Side-chain substitutions in a minibinder against SecA

The target is protein translocase subunit SecA from Pseudomonadota, possibly a single domain of it: MVNIINAMEPEIEKLSDEELKGKTAEFRARLEKGEVLENLIPEAFAVVREASKRVFGMRHFDVQLLGGMVLNERCIAEMRTGEGKTLTATLPAYLNALTGKGVHVVTVNDYLAQRDAENNRPLFEFLGLTVGINLPGMPAPAKREAYAADITYGTNNEYGFD

The starting design is a 67-residue minibinder: SVERVRREFRRFVEEVLRSLRRAGEEVAGLRWLMGVDDDGVILVLEVLLKESERTVIIILERNLDDD

The predicted pose of the binder on its target:
Amino acid sequence: MVNIINAMEPEIEKLSDEELKGKTAEFRARLEKGEVLENLIPEAFAVVREASKRVFGMRHFDVQLLGGMVLNERCIAEMRTGEGKTLTATLPAYLNALTGKGVHVVTVNDYLAQRDAENNRPLFEFLGLTVGINLPGMPAPAKREAYAADITYGTNNEYGFD
Amino acid sequence: SVERVRREFRRFVEEVLRSLRRAGEEVAGLRWLMGVDDDGVILVLEVLLKESERTVIIILERNLDDD
Repeated sequence: MVNIINAMEPEIEKLSDEELKGKTAEFRARLEKGEVLENLIPEAFAVVREASKRVFGMRHFDVQLLGGMVLNERCIAEMRTGEGKTLTATLPAYLNALTGKGVHVVTVNDYLAQRDAENNRPLFEFLGLTVGINLPGMPAPAKREAYAADITYGTNNEYGFD
Repeated sequence: SVERVRREFRRFVEEVLRSLRRAGEEVAGLRWLMGVDDDGVILVLEVLLKESERTVIIILERNLDDD
């Protein structure tokens, strides 16, 4: 996977900001035509990595393969670079948001939910996605609007009350 | 100290999964991710919900200097 992602880098780096943002619509169209989400992973990774470089000023980095853990079988993947935490935090949200079904990101407290949402908002908005934040004390209409975003940040307590 | 963070993450995940079950949600799939750098670790669990097909992403980030 990493070798495939790195092989894509020269072509992704050539895209204008507008073309890079347009990859989101391309990915969504491919999913609508029946392509499975797993097929998009290497290209989506390269897109998020390049967007992160443009939005945050990040430098080149190596990233370990991403994987998963199934409930009855466990697979653990590591990202071991100075920039691995950024992609680990944002790639899953981006990838799953492509389905249009909504993504809820759950943090341990409201401070972290708000911090992470605002830190990552420029990246997600650059890529054409909307970000919402669900905080304690929000009126129900505001909570509904936050949940209508492609990606919504919040805590376990706020999620369980809705 | 990565092991300590993994144990803390497991406990946090169990709390969130219990809340999802109380809300009537059923899990269709799970995927685990971990990112590590010089000063910290981030752990991520992707939870795909069966009926809504929505994804819940559970995140724990910790500094490793808190051994």

The site comprises two target strands, C75–M79 and V103–V106, and the helix between them, which presents K85, T88, P92 and N96. The binder pairs its first and third strands with these strands, lays its second over the target helix, and brings its own helix against V108, N156 and Y159. Nothing here was tested at the bench: all structures and effects on binding are model predictions. Each mutant is built on the current lead, initially the starting design, and compared with it. Substituted residues belong to the binder and their contact partners to the target.

The first mutant is L20→F/G40→T/L49→I. L20 rests on target Y159, which L49 grazes, and G40 skims K85. It scores far below the lead. F20 adds F161 and T40 hydrogen-bonds to K85, but binder F12 leaves T107 and V108, suggesting that the larger ring displaces the binder helix.

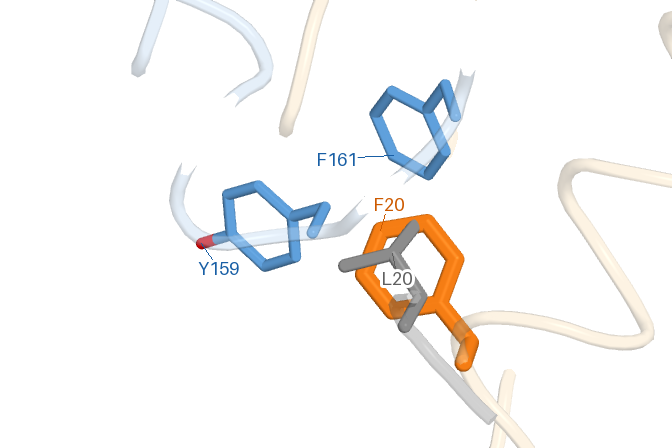
L20→F near target Y159 and F161, with the old side chain gray, the new one orange and target residues blue. The close-ups each come from a single predicted structure, whose polar contacts are dashed; only those that persist from model to model count as bonds in the text.

In F12→L/M34→F/E53→R, F12 initially covers V106–V108, M34 pairs with the A77 and M79 backbone, and E53 forms a salt bridge with K101. The result falls below the lead. L12 hardly reaches V108, F34 loses the M79 bond, and R53 cannot pair with a like charge. Any of these could be responsible.

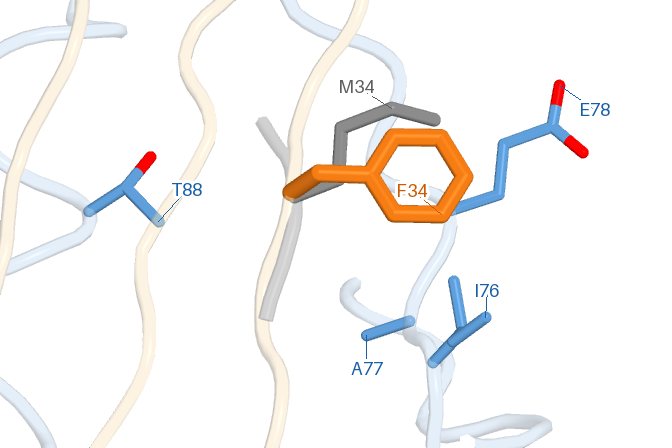
M34→F with target I76, A77, E78 and T88.

L20→I/W32→V/V36→I alters the contact with Y159, a light touch on V70 and C75, and a backbone bond to M79, respectively. This mutant scores below the lead. I20 keeps Y159 and V32 meets R74, while I36 loses the bond, perhaps loosening the strand pairing.

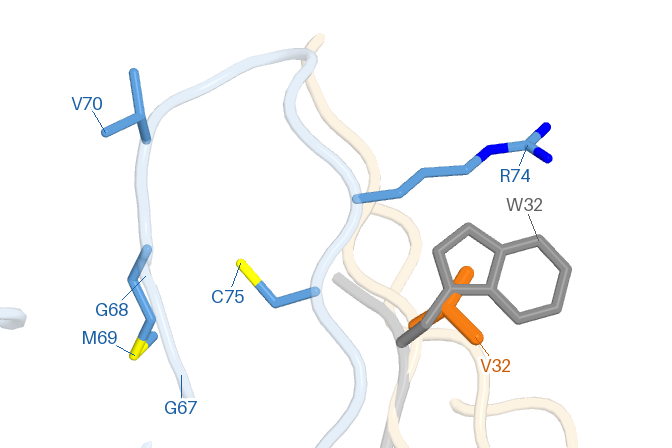
W32→V with target G67–V70, R74 and C75.

R54→P/I59→E/E61→Q changes the third strand, where R54 lies against H104, I59 against V105, and E61 forms salt bridges with K85 and R115. It scores below the lead. The binder shifts, E59 brings a negative charge near D116, and Q61 retains only a hydrogen bond to R115. Poorer charge matching is a likely cause.

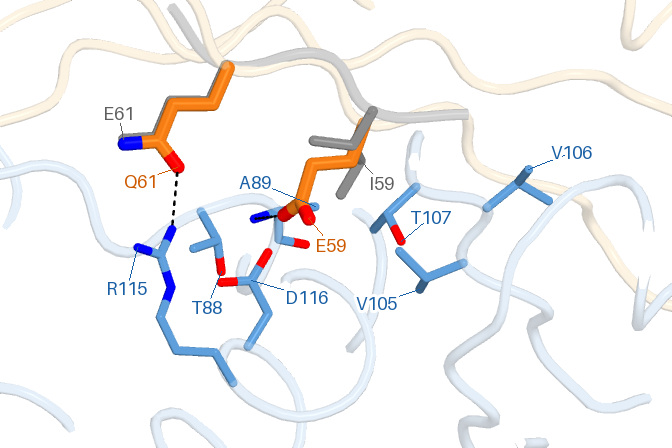
I59→E and E61→Q with target T88, A89, V105, V106, T107, R115 and D116.

M34→F/D39→I/E61→R replaces the methionine paired with A77 and M79, an aspartate grazing K85, and the glutamate bridging K85 and R115. The score drops far below the lead's. The model cannot place this binder reliably, so its contacts are unknown, although removing acids and adding arginine beside basic target residues is plausibly unfavorable.

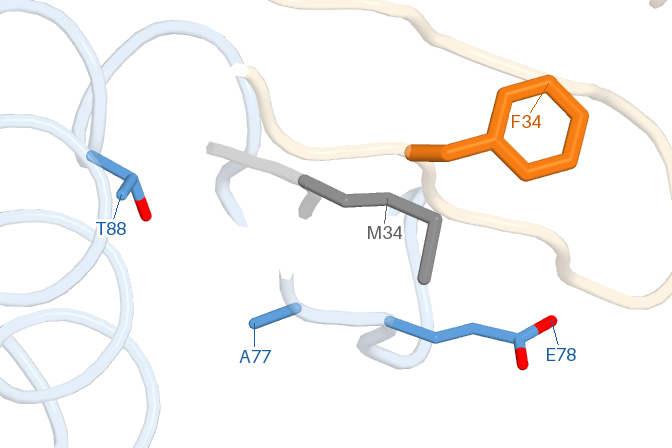
M34→F with target A77, E78 and T88.

In G35→H/G40→E/V41→N, all three original residues lightly touch K85, and G35 also approaches M79, G84 and T88. The mutant comes in below the lead. The binder moves, and H35 takes the A77 backbone bond from binder M34, which also loses its bond to M79. Position 35 may lack room for a side chain.

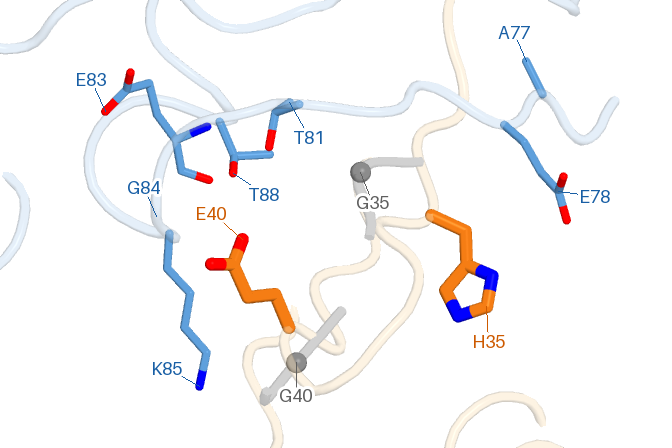
G35→H and G40→E with target A77, E78, T81, E83–K85 and T88.

V16→A/G40→L/I59→T affects residues that meet N156, K85 and V105, respectively, with I59 also bonded to the V106 backbone. It too scores below the lead. A16 moves to F161, L40 finds no lasting partner, and T59 loses its hold on V105 and V106. Polar threonine probably suits this nonpolar spot poorly.

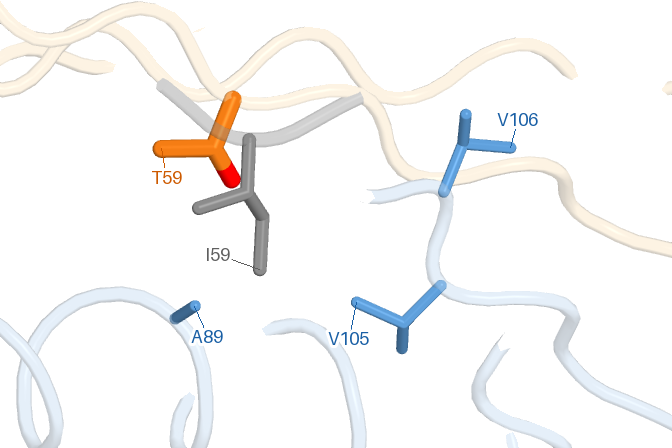
I59→T with target A89, V105 and V106.

F12→L/V44→M/V56→M exchanges the ring over V106–V108 and the valines against T88 and Y159. Its score is below the lead's. M44 adds A89 and M56 meets F161, but L12 again makes only slight contact, and binder L33 and E46 leave P92. The longer side chains may push the sheet off the target helix.

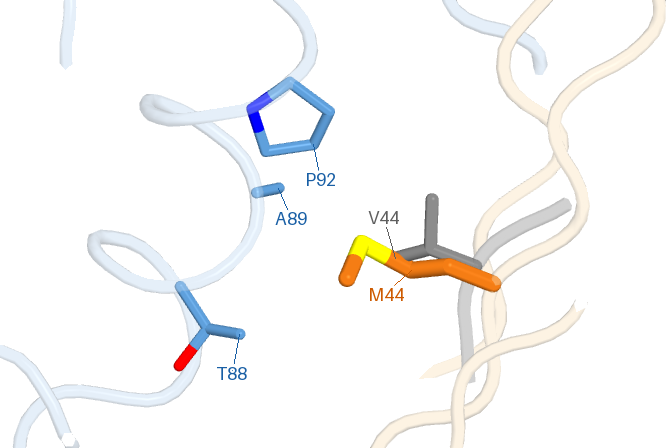
V44→M with target T88, A89 and P92.

In E25→I/E53→K/I59→L, the original residues brush Y159, form the K101 salt bridge and rest on V105. This combination scores far below the lead. L59 keeps V105 and adds A89, but K53 puts like charges together, and binder F12 and V16 lose T107, V108 and N156. These losses probably outweigh the added packing.

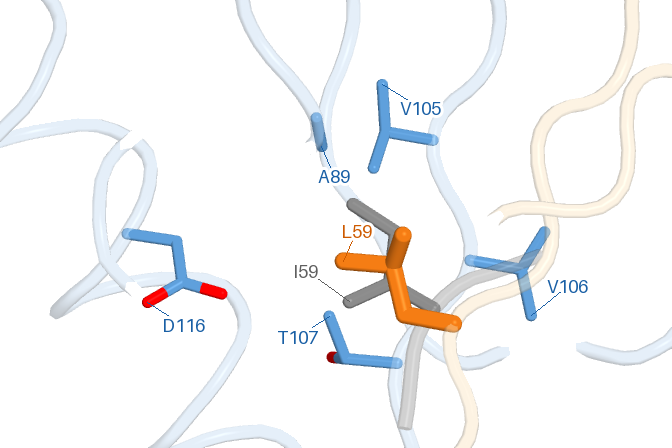
I59→L with target A89, V105, V106, T107 and D116.

M34→E/I57→L/L60→Y involves the methionine beside E78, the isoleucine nestled among P92, A93, V103 and V105, and a leucine just reaching V108. The mutant scores above the lead and replaces it. E34 forms a salt bridge with R74, L57 preserves the isoleucine's contacts, and Y60 settles against V108. The charge pair and larger ring may both help, though neither is tested alone.

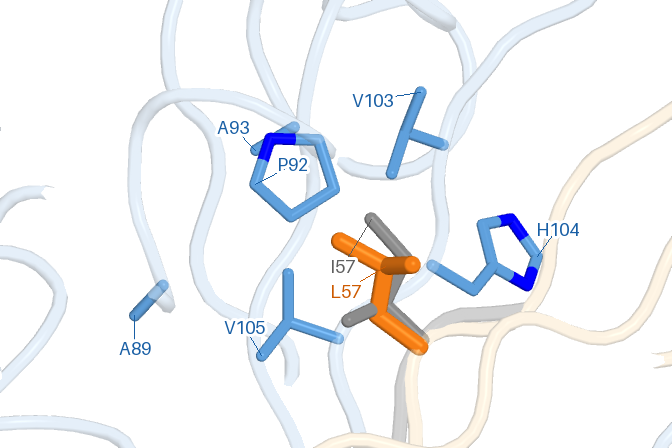
I57→L with target A89, P92, A93 and V103–V105.

In the new lead, R31 lies against M69 and C75, E46 and T55 hydrogen-bond to N96, and T55 pairs with the G102 and H104 backbone. R31→F/E46→M/T55→Y scores far below it. F31 turns to N72, M46 meets M69 and P92, and Y55 loses the G102 bond. Neither M46 nor Y55 bonds to N96, which may leave its amide unsatisfied.

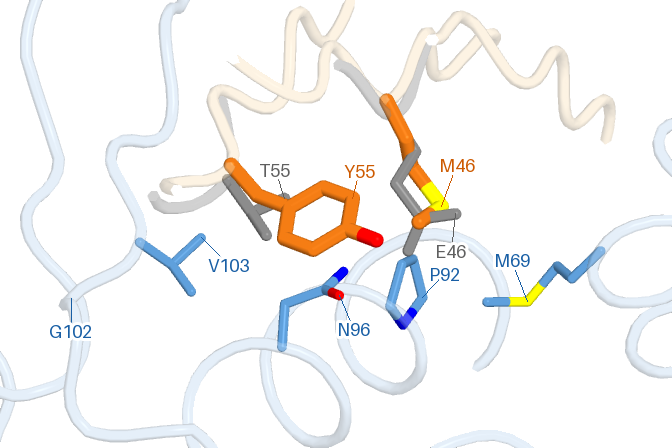
T55→Y and E46→M with target M69, P92, N96, G102 and V103.

W32→Y/G40→S/I59→V replaces a tryptophan that touches R74 and pairs with C75, the glycine near K85, and the isoleucine on V105. Scoring above the current lead, it becomes the new one. Y32 adds a backbone bond to A77, S40 hydrogen-bonds to K85, and V59 keeps V105 and V106. Better strand pairing may contribute; the K85 bond is no guarantee, since T40 also made it.

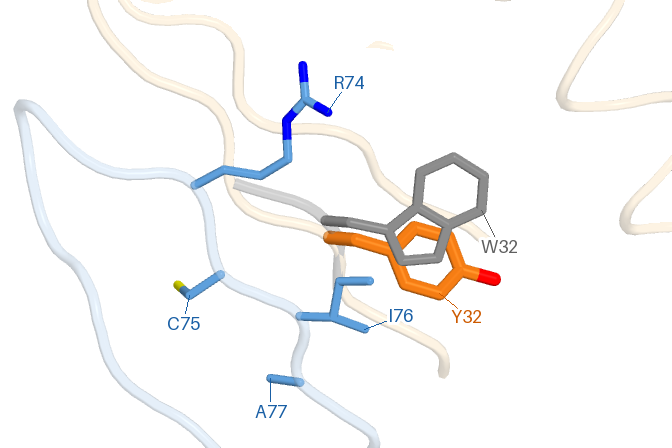
W32→Y with target R74, C75, I76 and A77.

In this lead V36 bonds to the M79 backbone, V59 rests on V105, and E61 bridges K85 and R115. V36→A/V59→I/E61→M scores below it. I59 adds A89, but A36 loses the backbone bond and neutral M61 only skims the basic pair. The missing salt bridges are a likely cost.

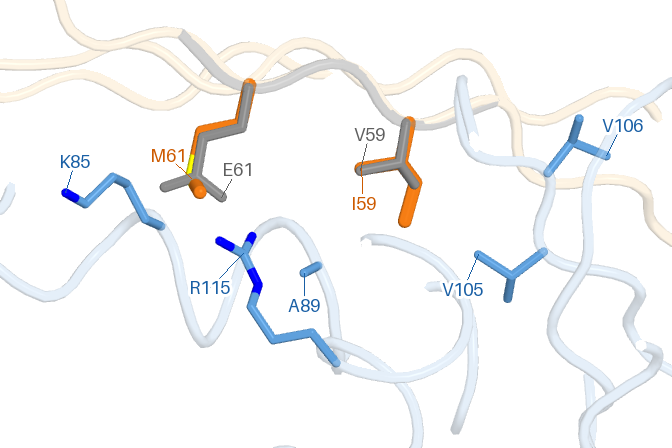
V59→I and E61→M with target K85, A89, V105, V106 and R115.

F12→Q/L30→Y/E53→Q alters the cover over V106–V108, a leucine that touches R74 and pairs with C75, and the partner of K101. The outcome is again below the lead. Q12 makes only faint contact, Y30 trades its partners for L71, and Q53 forms no salt bridge, so the interface appears to loosen in separate places.

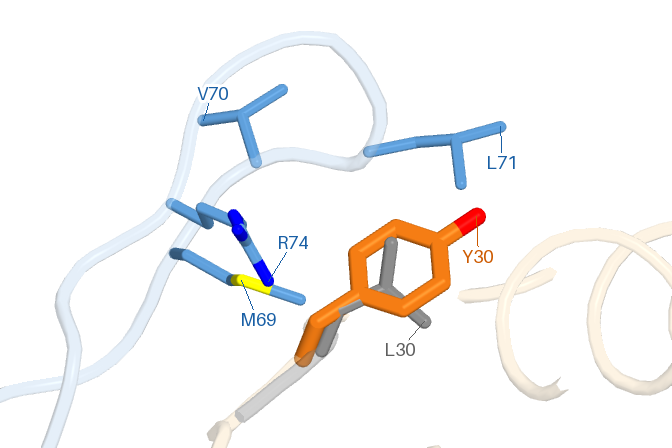
L30→Y with target M69, V70, L71 and R74.

R31→I/G35→I/T55→H changes the arginine against M69, the glycine near M79 and T88, and the threonine bonded to N96. It lands far below the lead. H55 preserves the threonine's bonds, but I31 largely withdraws from M69, and I35 presses on M79 and T88 while binder V44 leaves T88. Crowding at position 35 is again plausible.

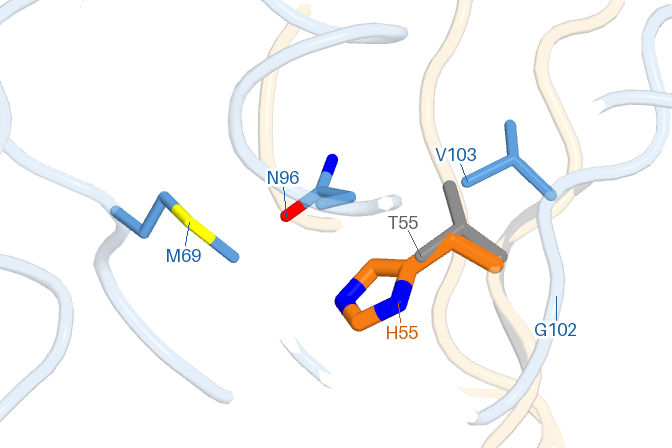
T55→H with target M69, N96, G102 and V103.

In V16→M/S19→G/R54→I, V16 originally touches N156, S19 hydrogen-bonds to it, and R54 lies along G102 and H104. The mutant scores below the lead. M16 gains V106 and F161, but G19 has no hydroxyl for N156, I54 keeps only H104, and binder T55 loses its N96 bond. Added nonpolar contact seems not to compensate.

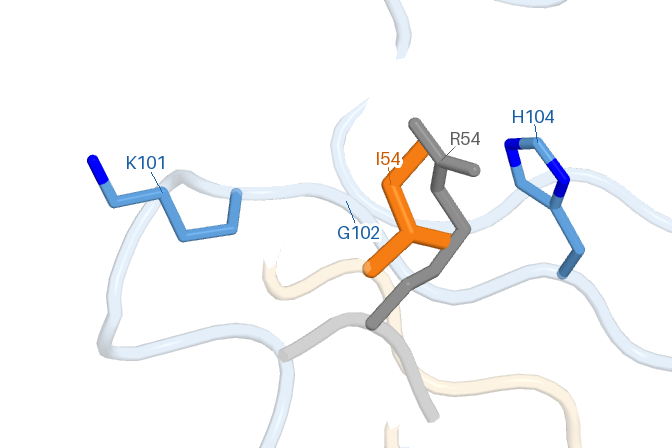
R54→I with target K101, G102 and H104.

F12→R/E34→Y/G35→W replaces the ring on V106–V108, the glutamate now paired with A77 and M79, and the glycine beside it. This scores far below the lead. R12 hydrogen-bonds to T107 and N156, but Y34 abandons strand pairing for I76, and binder S40 and E46 lose their bonds to K85 and N96. The adjacent rings probably disrupt the sheet's fit.

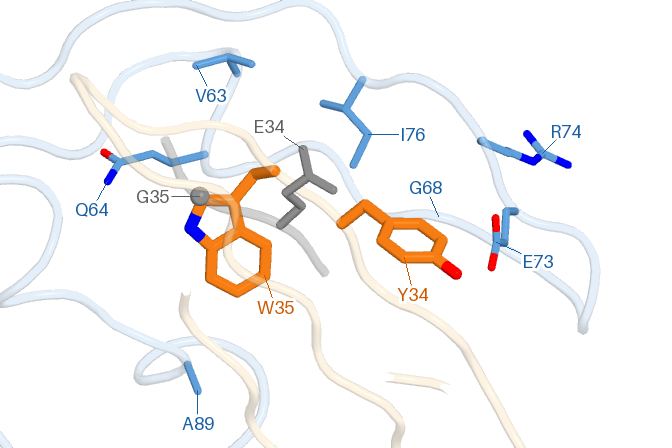
E34→Y and G35→W with target V63, Q64, G68, E73, R74, I76 and A89.

F12→M/G29→A/V36→T changes that same ring, a glycine with no regular partner, and the valine bonded to M79. It scores about level with the lead, which is retained. M12 maintains contact with V106–V108, suggesting that a long nonpolar chain can substitute for the ring. T36 loses the M79 bond, so that bond appears dispensable.

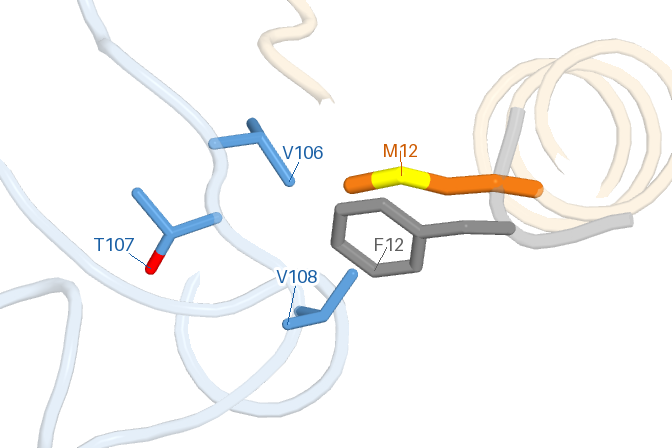
F12→M with target V106, T107 and V108.

In A23→V/E34→L/V56→Y, A23 and V56 initially graze F161 and nearby residues, while E34 pairs with A77 and M79. The score falls far below the lead's. V23 meets G160 and Y56 spreads over H104, V106 and Y159, but the binder shifts and L34 moves to T88 and P92. Lost strand pairing probably outweighs these gains.

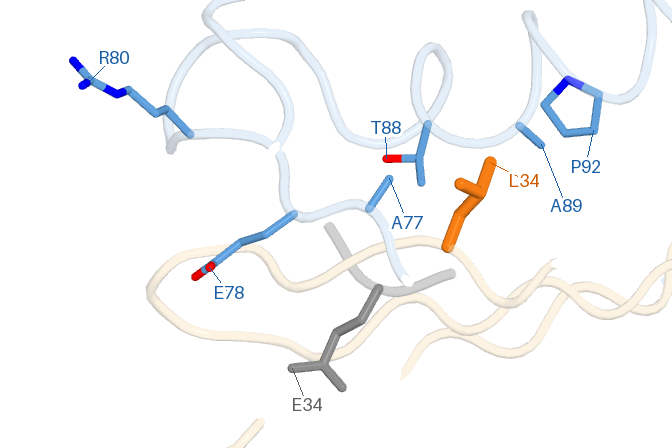
E34→L with target A77, E78, R80, T88, A89 and P92.

The best design overall carries W32→Y/M34→E/G40→S/I57→L/I59→V/L60→Y, scores above the start, and has a confidently predicted interface: SVERVRREFRRFVEEVLRSLRRAGEEVAGLRYLEGVDDDSVILVLEVLLKESERTVLIVYERNLDDD

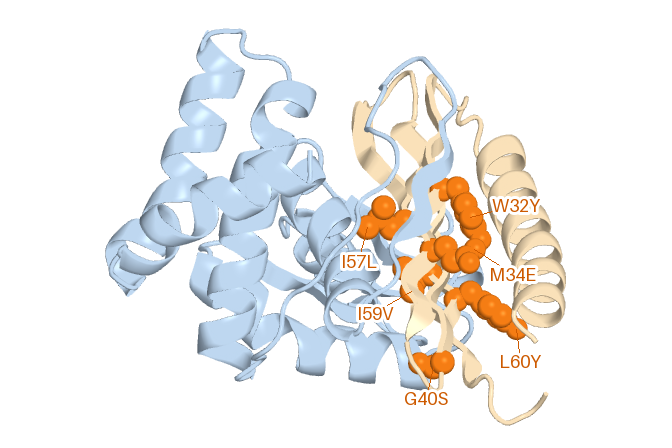
The final complex, with the target pale blue, the binder pale orange and side chains that differ from the start as orange spheres.

Because substitutions were made together, preferences at single positions remain inferences. The predictions favor a binder that pairs with both target strands, using positions 30, 32 and 34 along C75–M79 and positions 55, 57 and 59 along G102–V106. They favor nonpolar side chains of matching size: phenylalanine or methionine at 12 over V106–V108, leucine at 57 among P92, A93, V103 and V105, valine at 59 against V105, and an aromatic ring at 60 on V108.

Around this core, the model prefers glutamate at 53 for K101 and at 61 for K85 and R115, with hydrogen bonds from S19 to N156, S40 to K85, and E46 and T55 to N96. The changes to avoid are a side chain at 35, a ring or leucine at 34, a ring at 55, a polar residue at 12 or 59, loss of either glutamate's charge, and extra bulk that gains contacts at the expense of strand pairing.